Interviewer: The target is a putative transposase from Pirellulaceae, possibly just one domain of it: MHHFLVTFTVPEELRSLLRSNQREGYAAIFACGSETIRDVGSATRSLKGCELGFFGVLHTWGRDPTVYHPHVHFVVPGGGVNKKLDRWQQTAENFLFDHGTACRVYKAKFADHLRELGLYDQVDASVWKKNGS

The starting minibinder is: FEFRFYRLSPAKAARLYSKAARYTDDEARAALEVLRSLADRRGIPLSALREAFRGPPSTIRIDADDLDID

This is the structural model for those sequences.
Amino acid sequence: MHHFLVTFTVPEELRSLLRSNQREGYAAIFACGSETIRDVGSATRSLKGCELGFFGVLHTWGRDPTVYHPHVHFVVPGGGVNKKLDRWQQTAENFLFDHGTACRVYKAKFADHLRELGLYDQVDASVWKKNGS
Amino acid sequence: FEFRFYRLSPAKAARLYSKAARYTDDEARAALEVLRSLADRRGIPLSALREAFRGPPSTIRIDADDLDID
Repeated sequence: MHHFLVTFTVPEELRSLLRSNQREGYAAIFACGSETIRDVGSATRSLKGCELGFFGVLHTWGRDPTVYHPHVHFVVPGGGVNKKLDRWQQTAENFLFDHGTACRVYKAKFADHLRELGLYDQVDASVWKKNGS
Repeated sequence: FEFRFYRLSPAKAARLYSKAARYTDDEARAALEVLRSLADRRGIPLSALREAFRGPPSTIRIDADDLDID
């Protein structure tokens, strides 16, 4: 069964905010990533009507262990559960969902989470205009 | 904002399930086994699968900087 490694990060400009709000920030990275995978994955043609399950690993440091670089890796099966049809459905072996769509959805969800946390106003507006994919 | 994804080899995926199981409690480990079995279609009774799917399938968070995911 094919799986995908899906990685979400944040721009470097947000690292200090996350460093100062670690618990809430890490929860937001994970929640936004998981919500994005579920929303965009279930909209994928081969997974329409499906619910996805997966696991994620939150890392706080980069390949260089002195570099603060919070990010999440998700291990995502290329399939999901269709509860109405009571079956497992699979994607094509080399496709999960549209890359650009996933990036735009993740950015929007992350902004919404920061608003809920009261942290959005600490972020320079330019952050939301770049790093689209 | 950076987003990347790529396909995992079957061997790499199997190793990641095994590694992840080492960093979880019994409840999360059981959820990982259900997920792995769905992906593998291995030996889990239909009733056990239905229990796992009464809500959304599991999304399991693992906080382990030393879990090598690359």

All structures and outcomes here come from computation, not from experiment.

Say we engineer P57R and I69L into the binder. Gain, loss, or no real change in binding?

Designer: A predicted gain, and this candidate becomes the current lead. In the binder's tail, Leu69 keeps isoleucine's contacts with target Val57 and His73 but leaves Leu5. Binder Pro57 only grazes target Arg38, and its replacement finds no steady partner. These contacts don't explain the gain.

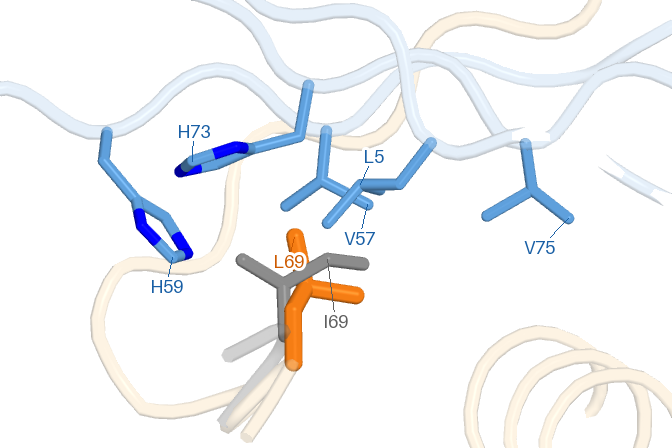
I69L near target Leu5, Val57 and His73, with the old side chain gray, the new one orange and target residues blue. In every panel, a dashed line is a polar contact in that particular model; the text goes by what most predictions agree on, which may be fewer bonds.

Interviewer: Is binding worse or better with F5S, F53V and L67F?

Designer: Better, as modelled, so all three carry forward. Binder Ser5 gives up target Phe4, Val6 and Leu96 but keeps His99, and Val53 loses only target Trp88. Binder Phe67 adds target Phe55 to the existing Val57 contact. That aromatic pairing may help, though the substitutions aren't tested separately.

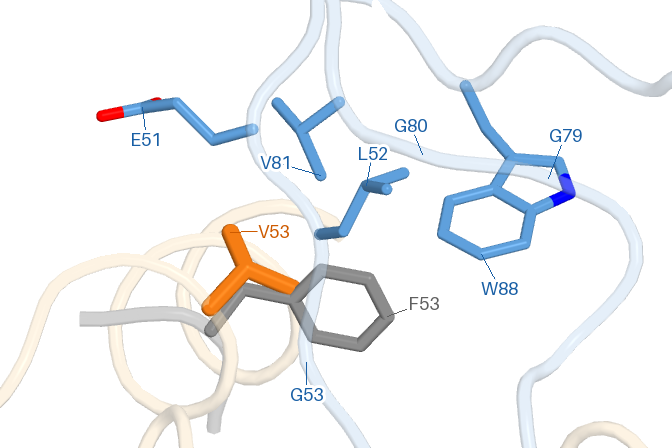
F53V beside target Glu51, Leu52, Gly53, Val81 and Trp88.

Interviewer: Is the combination of F1I, L8M and I62E an upgrade?

Designer: No, a large predicted downgrade, with no reliable placement on the target. In the current lead, Phe1 nestles among target Pro11, Tyr106, Phe110 and Trp128, while Leu8 and Ile62 pair with target strands. Glu62 would put a charge against the target's nonpolar Phe55 and Val57, which is one plausible cause.

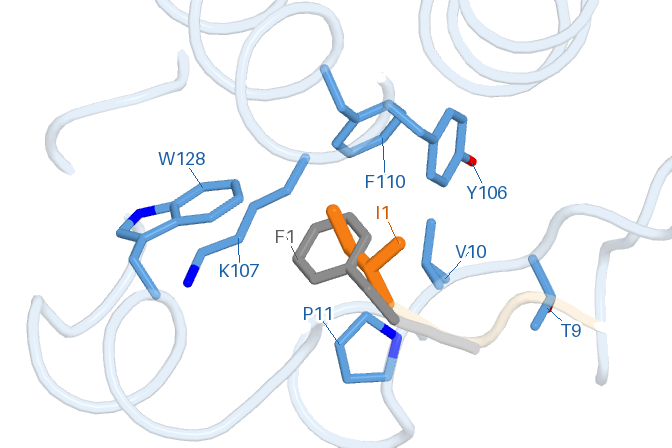
F1I among target Pro11, Tyr106, Phe110 and Trp128.

Interviewer: Say what F1L, L38D and F67T do to the interaction.

Designer: They are expected to loosen it greatly. Binder Leu1 reaches only target Val10 and Pro11, leaving the aromatic cluster. Asp38 loses the backbone hydrogen bond to target Met1, and Thr67 has no lasting contact. Losing nonpolar packing at several sites probably adds up.

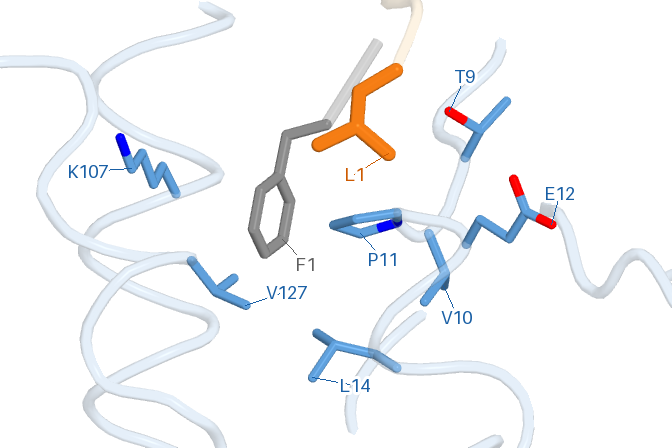
F1L near target Val10, Pro11 and Leu14.

Interviewer: Does a candidate with F3I, D65V and L69K retain, exceed or fall short of the current lead's binding?

Designer: It falls far short in the prediction. Binder Ile3 still sits against target Phe8, Ala102 and Cys103. But Val65 drops aspartate's hydrogen bonds to target Thr60, which a hydrocarbon side chain cannot make, and Lys69 leaves target His73.

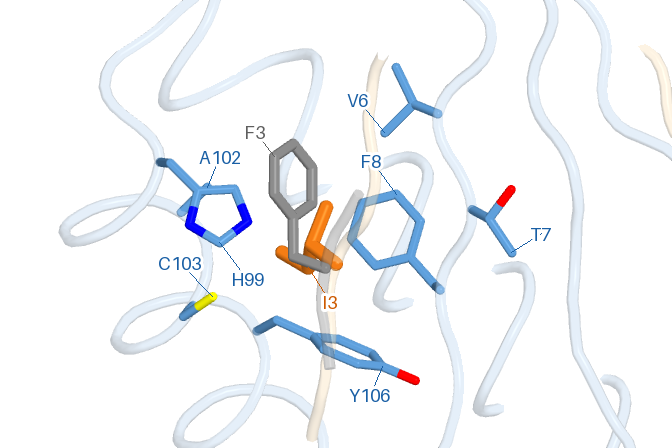
F3I beside target Phe8, Ala102, Cys103 and Tyr106.

Interviewer: Suppose we introduce Y6T and Y17H. Gain, loss, or no real change?

Designer: No real change is predicted, so the current lead stays. Binder position 6 bonds to target Leu5 through its backbone, which threonine also does. His17 keeps a ring against target Phe55, though it loses tyrosine's hydrogen bond and packing with target His3.

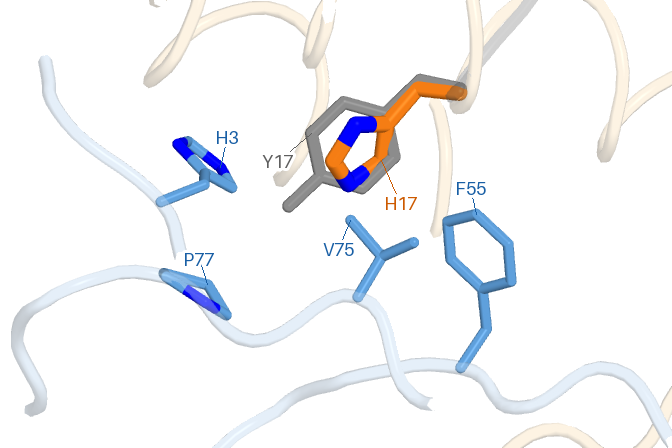
Y17H near target His3 and Phe55.

Interviewer: Is binding worse or better with L35M?

Designer: Neither; computed binding is about the same, and leucine stays. This binder helix position trades target Gly53 for Pro77, apparently an even exchange between similarly sized nonpolar side chains.

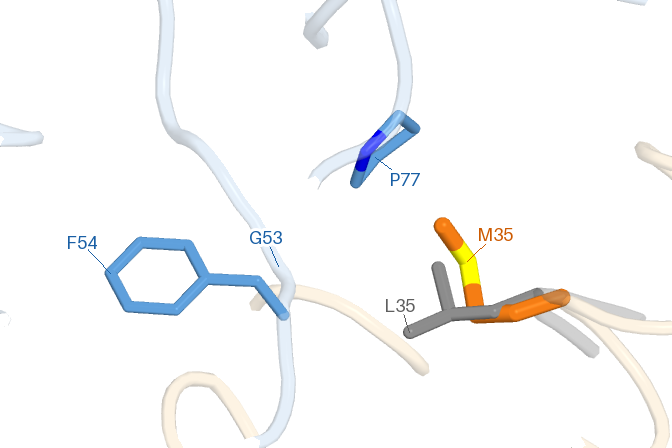
L35M beside target Gly53, Phe54 and Pro77.

Interviewer: Do E2S, A20D and L32Y make an upgrade?

Designer: No, a severe predicted downgrade, with no trustworthy bound structure. The current lead's Ala20 and Leu32 meet target Phe55 from separate helices. A charge and a bulkier ring may both fit badly there. Binder Glu2 holds target Thr9 through backbone bonding, which serine could in principle preserve.

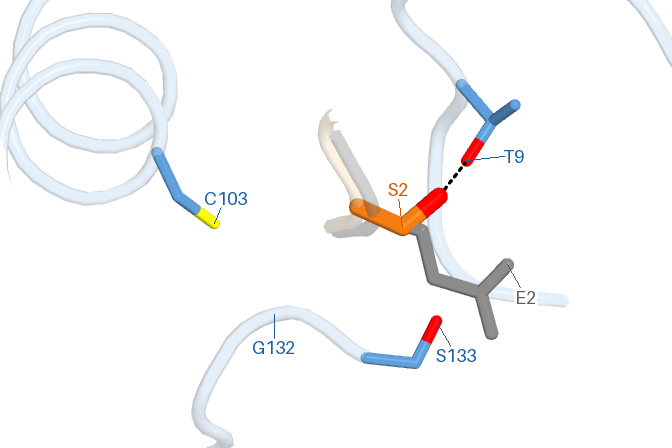
E2S with target Thr9, Cys103 and Gly132.

Interviewer: What do E2R, P10G and P56L do to the interaction?

Designer: They tighten it in the model, giving a new current lead. Binder Arg2 keeps the backbone pairing with target Thr9, while Gly10 largely withdraws from target Met1. Unlike proline, Leu56 rests on target Gly53 and makes a backbone hydrogen bond to Arg38. Neighbouring binder Arg57 now bonds to Arg38 too, and forms a salt bridge with target Glu51. That region plausibly supplies the gain.

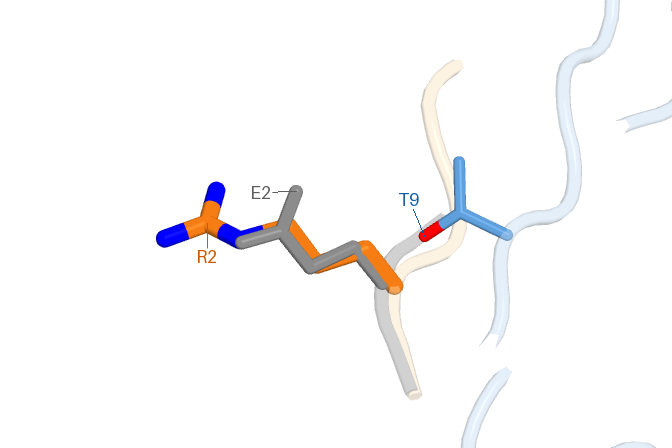
E2R alongside target Thr9.

Interviewer: With F1T, R7K and G10D, does the binder match, exceed or fall short of the current lead?

Designer: Its predicted binding falls far short. Lys7 preserves the salt bridge to target Glu93, and Asp10, like glycine, hardly meets target Met1. Small, polar Thr1 abandons the whole pocket that phenylalanine fills, making it the likeliest cause.

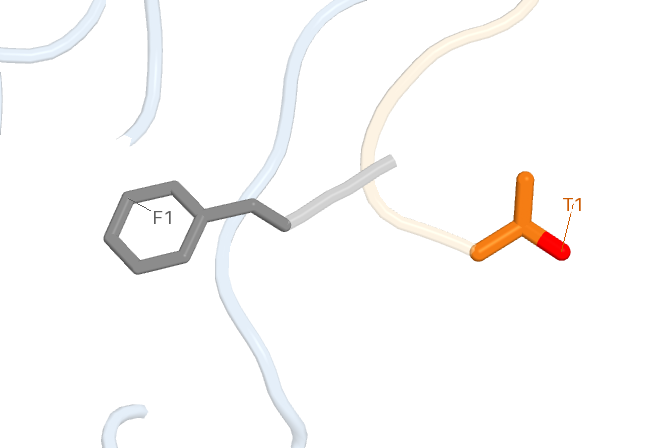
F1T, with the earlier binder superimposed on the new pose.

Interviewer: Say we build in A39M and L49S. Gain, loss, or no real change?

Designer: A large computed loss. Binder Met39 touches target Met1 and His3 but lacks alanine's backbone hydrogen bond to Met1. Ser49 gives up leucine's contact with target Trp88. Either extra bulk at the first site or lost nonpolar cover at the second could be responsible.

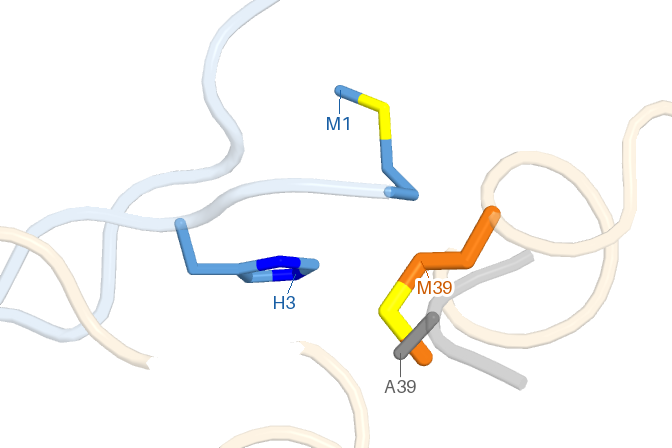
A39M next to target Met1 and His3.

Interviewer: Is binding worse or better with L46F and L69Y?

Designer: Neither, by prediction, so they aren't kept. Binder Phe46 adds target Val81 to its Asp86 and Arg87 contacts, and Tyr69 adds packing and a hydrogen bond with target His59. The added contacts bring no evident benefit.

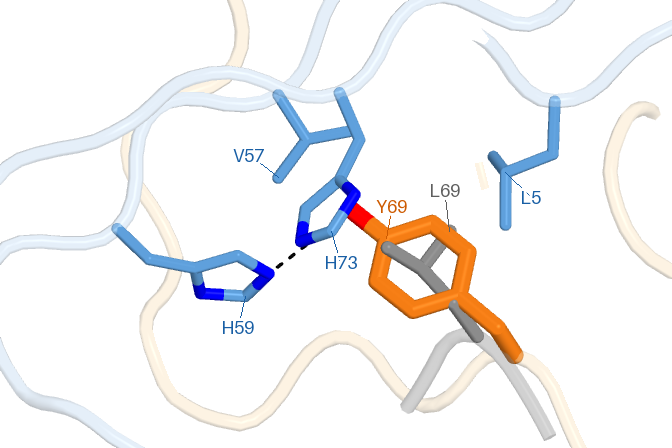
L69Y among target Leu5, His59 and His73.

Interviewer: Would S5F, F67L and L69I be an upgrade?

Designer: No, a large downgrade is predicted. All three restore starting residues. Binder Phe5 swaps target His99 for a nonpolar patch including Phe4 and Val6, Ile69 broadens its contacts, and Leu67 loses target Phe55. That lost ring contact may matter, but the size of the drop is hard to explain from contacts.

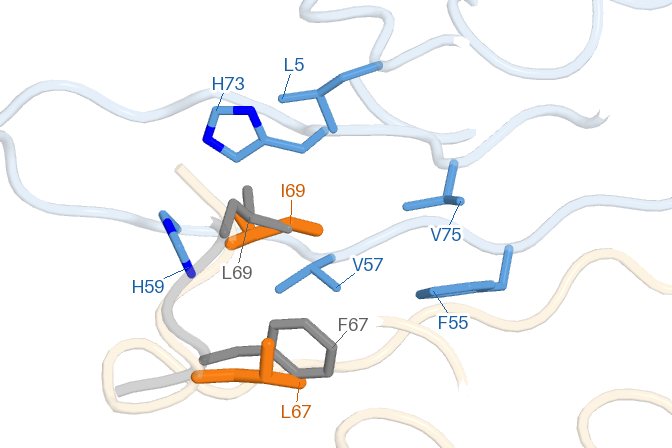
L69I and F67L near target Leu5, Phe55, Val57 and His73.

Interviewer: Say what Y17I, L46H and D65L do to the interaction.

Designer: They loosen it sharply in the prediction, leaving the binder's position uncertain. In the current lead, Tyr17 hydrogen-bonds to target His3, Asp65 bonds to target Thr60, and Leu46 lies against target Asp86 and Arg87. Isoleucine and leucine lack the polar groups for those bonds, which may contribute.

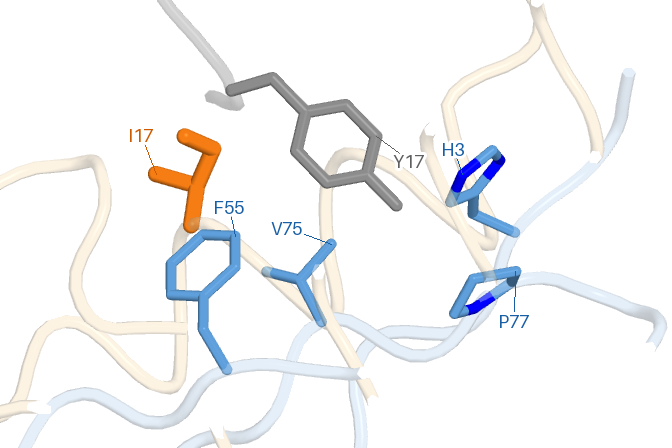
Y17I laid onto the earlier design's pose, near target His3 and Phe55.

Interviewer: Does the F3V candidate retain, exceed or fall short of the current lead's binding?

Designer: It is predicted to exceed it, and becomes the current lead. On the binder's first strand, Val3 keeps target Phe8, Phe97, Ala102 and Cys103, exchanging Val6 and His99 for Tyr106. Binder Ser5 gains a hydrogen bond to target His99. Valine suits strands, and its smaller size may let this stretch settle better.

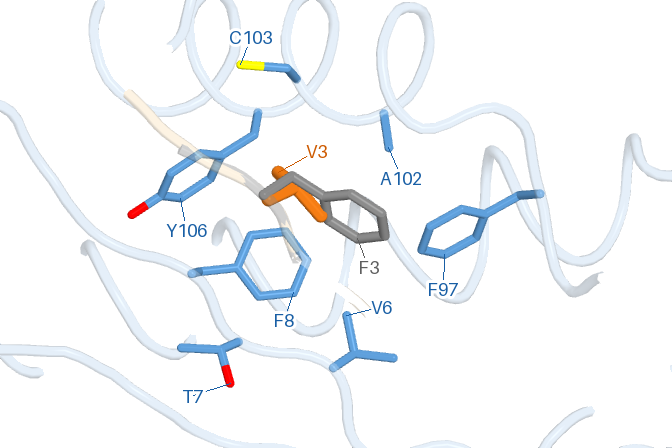
F3V among target Phe8, Phe97, Ala102, Cys103 and Tyr106.

Interviewer: Suppose we add S5T and L56V. Gain, loss, or no real change?

Designer: A modelled loss. Binder Thr5 shifts to target Phe4 and loses the His99 hydrogen bond. Val56 touches target Gly53 and Phe54, but both it and binder Thr59 lose their bonds to target Arg38. Both new side chains branch close to the backbone, which might disturb the local geometry.

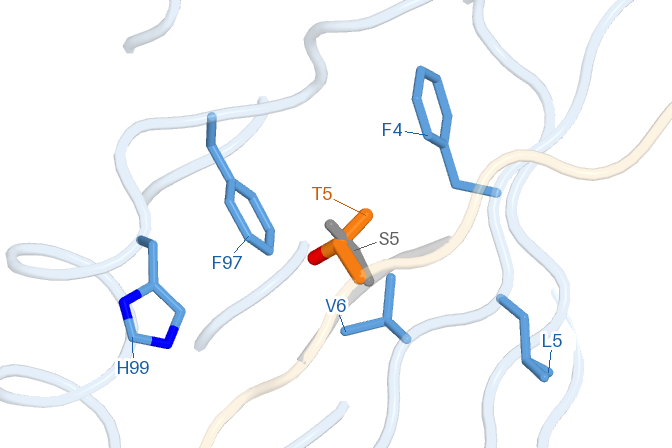
S5T near target Phe4, Val6 and His99.

Interviewer: Is binding worse or better with V3F, S9G and L69N?

Designer: Far worse, as computed, and no dependable complex emerges. Earlier leads accommodate Phe3, so it seems an insufficient cause. Binder Ser9 only brushes target Met1, but glycine could slacken its loop, and polar Asn69 replaces a leucine lying against target Leu5 and His73.

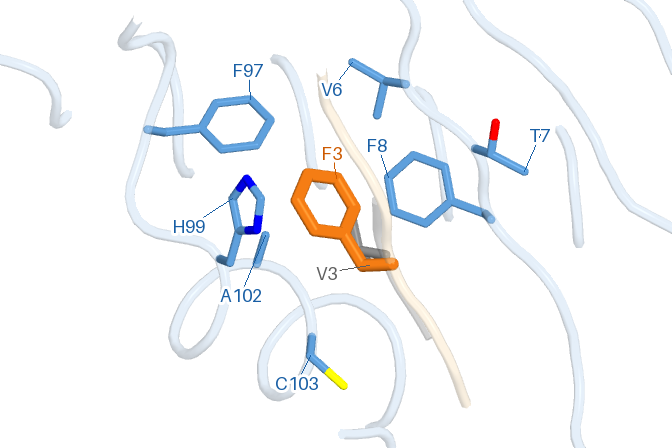
V3F beside target Val6, Phe8, Phe97 and His99.

Interviewer: Is L56P an upgrade?

Designer: No, a predicted downgrade. Proline loses leucine's contacts with target Gly53 and Arg38, and binder Arg57 loses its links to target Arg38 and Glu51. New hydrogen bonds from binder Ser58 and Ile60 apparently don't compensate. This lone reversal supports crediting Leu56 with some of the earlier gain.

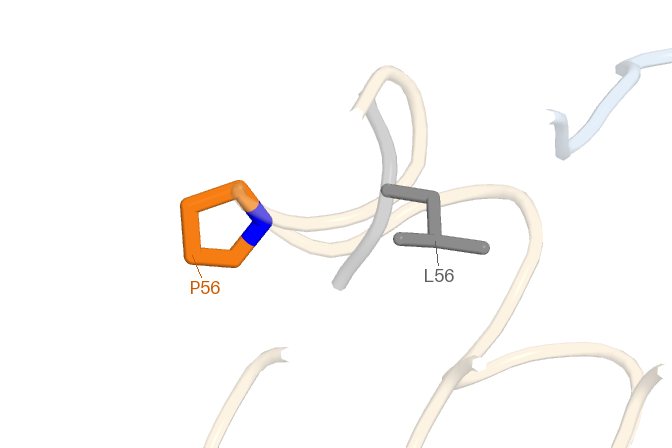
L56P, with the earlier binder overlaid on the new pose.

Interviewer: What do L56M and R61H do to the interaction?

Designer: They are expected to loosen it greatly. Binder Met56 spreads over target Gly53, Phe54 and Phe55 but lacks the Arg38 bond. His61, shorter than arginine, keeps target Phe30 and loses Tyr26. Binder Thr59 also sheds packing, so the whole segment may sit less well.

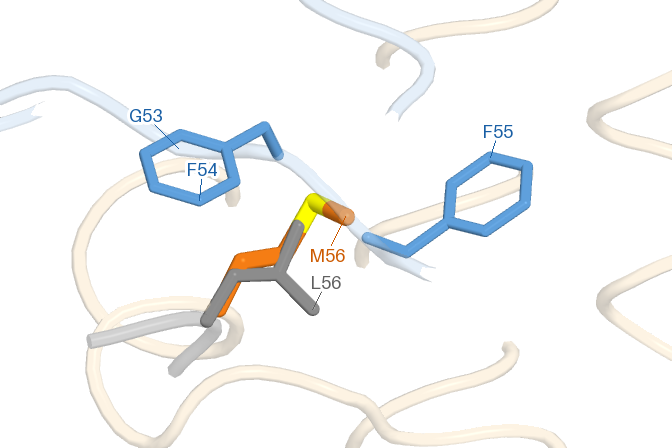
L56M against target Gly53, Phe54 and Phe55.

Interviewer: Which design comes out best overall?

Designer: The F3V candidate, predicted to bind far better than the start. It carries E2R, F3V, F5S, P10G, F53V, P56L, P57R, L67F and I69L.

Its sequence is: FRVRSYRLSGAKAARLYSKAARYTDDEARAALEVLRSLADRRGIPLSALREAVRGLRSTIRIDADDFDLD

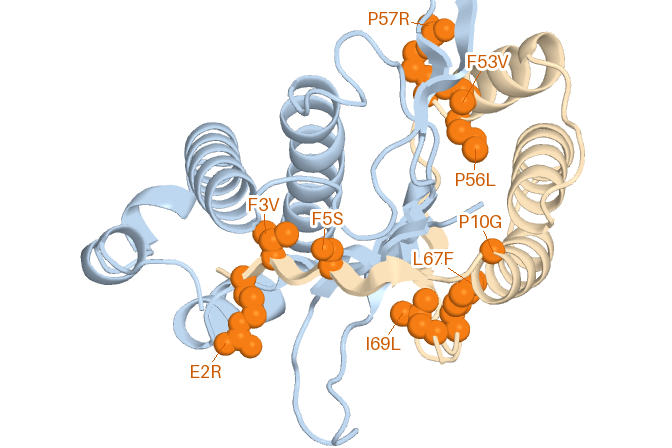
The final complex, with the target pale blue, the binder pale orange and side chains that differ from the start as orange spheres.

Interviewer: What does this target want from a binder?

Designer: The predictions favor backbone pairing along two target stretches, His3 to Thr9 and Gly56 to Leu58, supported by fitted side chains. At the binder's beginning, they favor aromatic Phe1 in the pocket lined by target Tyr106, Phe110 and Trp128, compact nonpolar Val3, and small polar Ser5 beside target His99. Further along, they favor Leu56, with Arg57 and Thr59 joining it in bonding to target Arg38, then Asp65 for target Thr60, aromatic Phe67, and leucine or perhaps tyrosine at 69.

They also favor nonpolar cover for target Phe55, from binder Ala20, Leu32 and Ile62, and for target Trp88, from binder Leu38 and Leu49. They argue against charged or small polar residues at those positions, a smaller residue at 1, or proline at 56. The preferences at 3 and 56 rest on single substitutions; the others are inferred from contacts and grouped changes.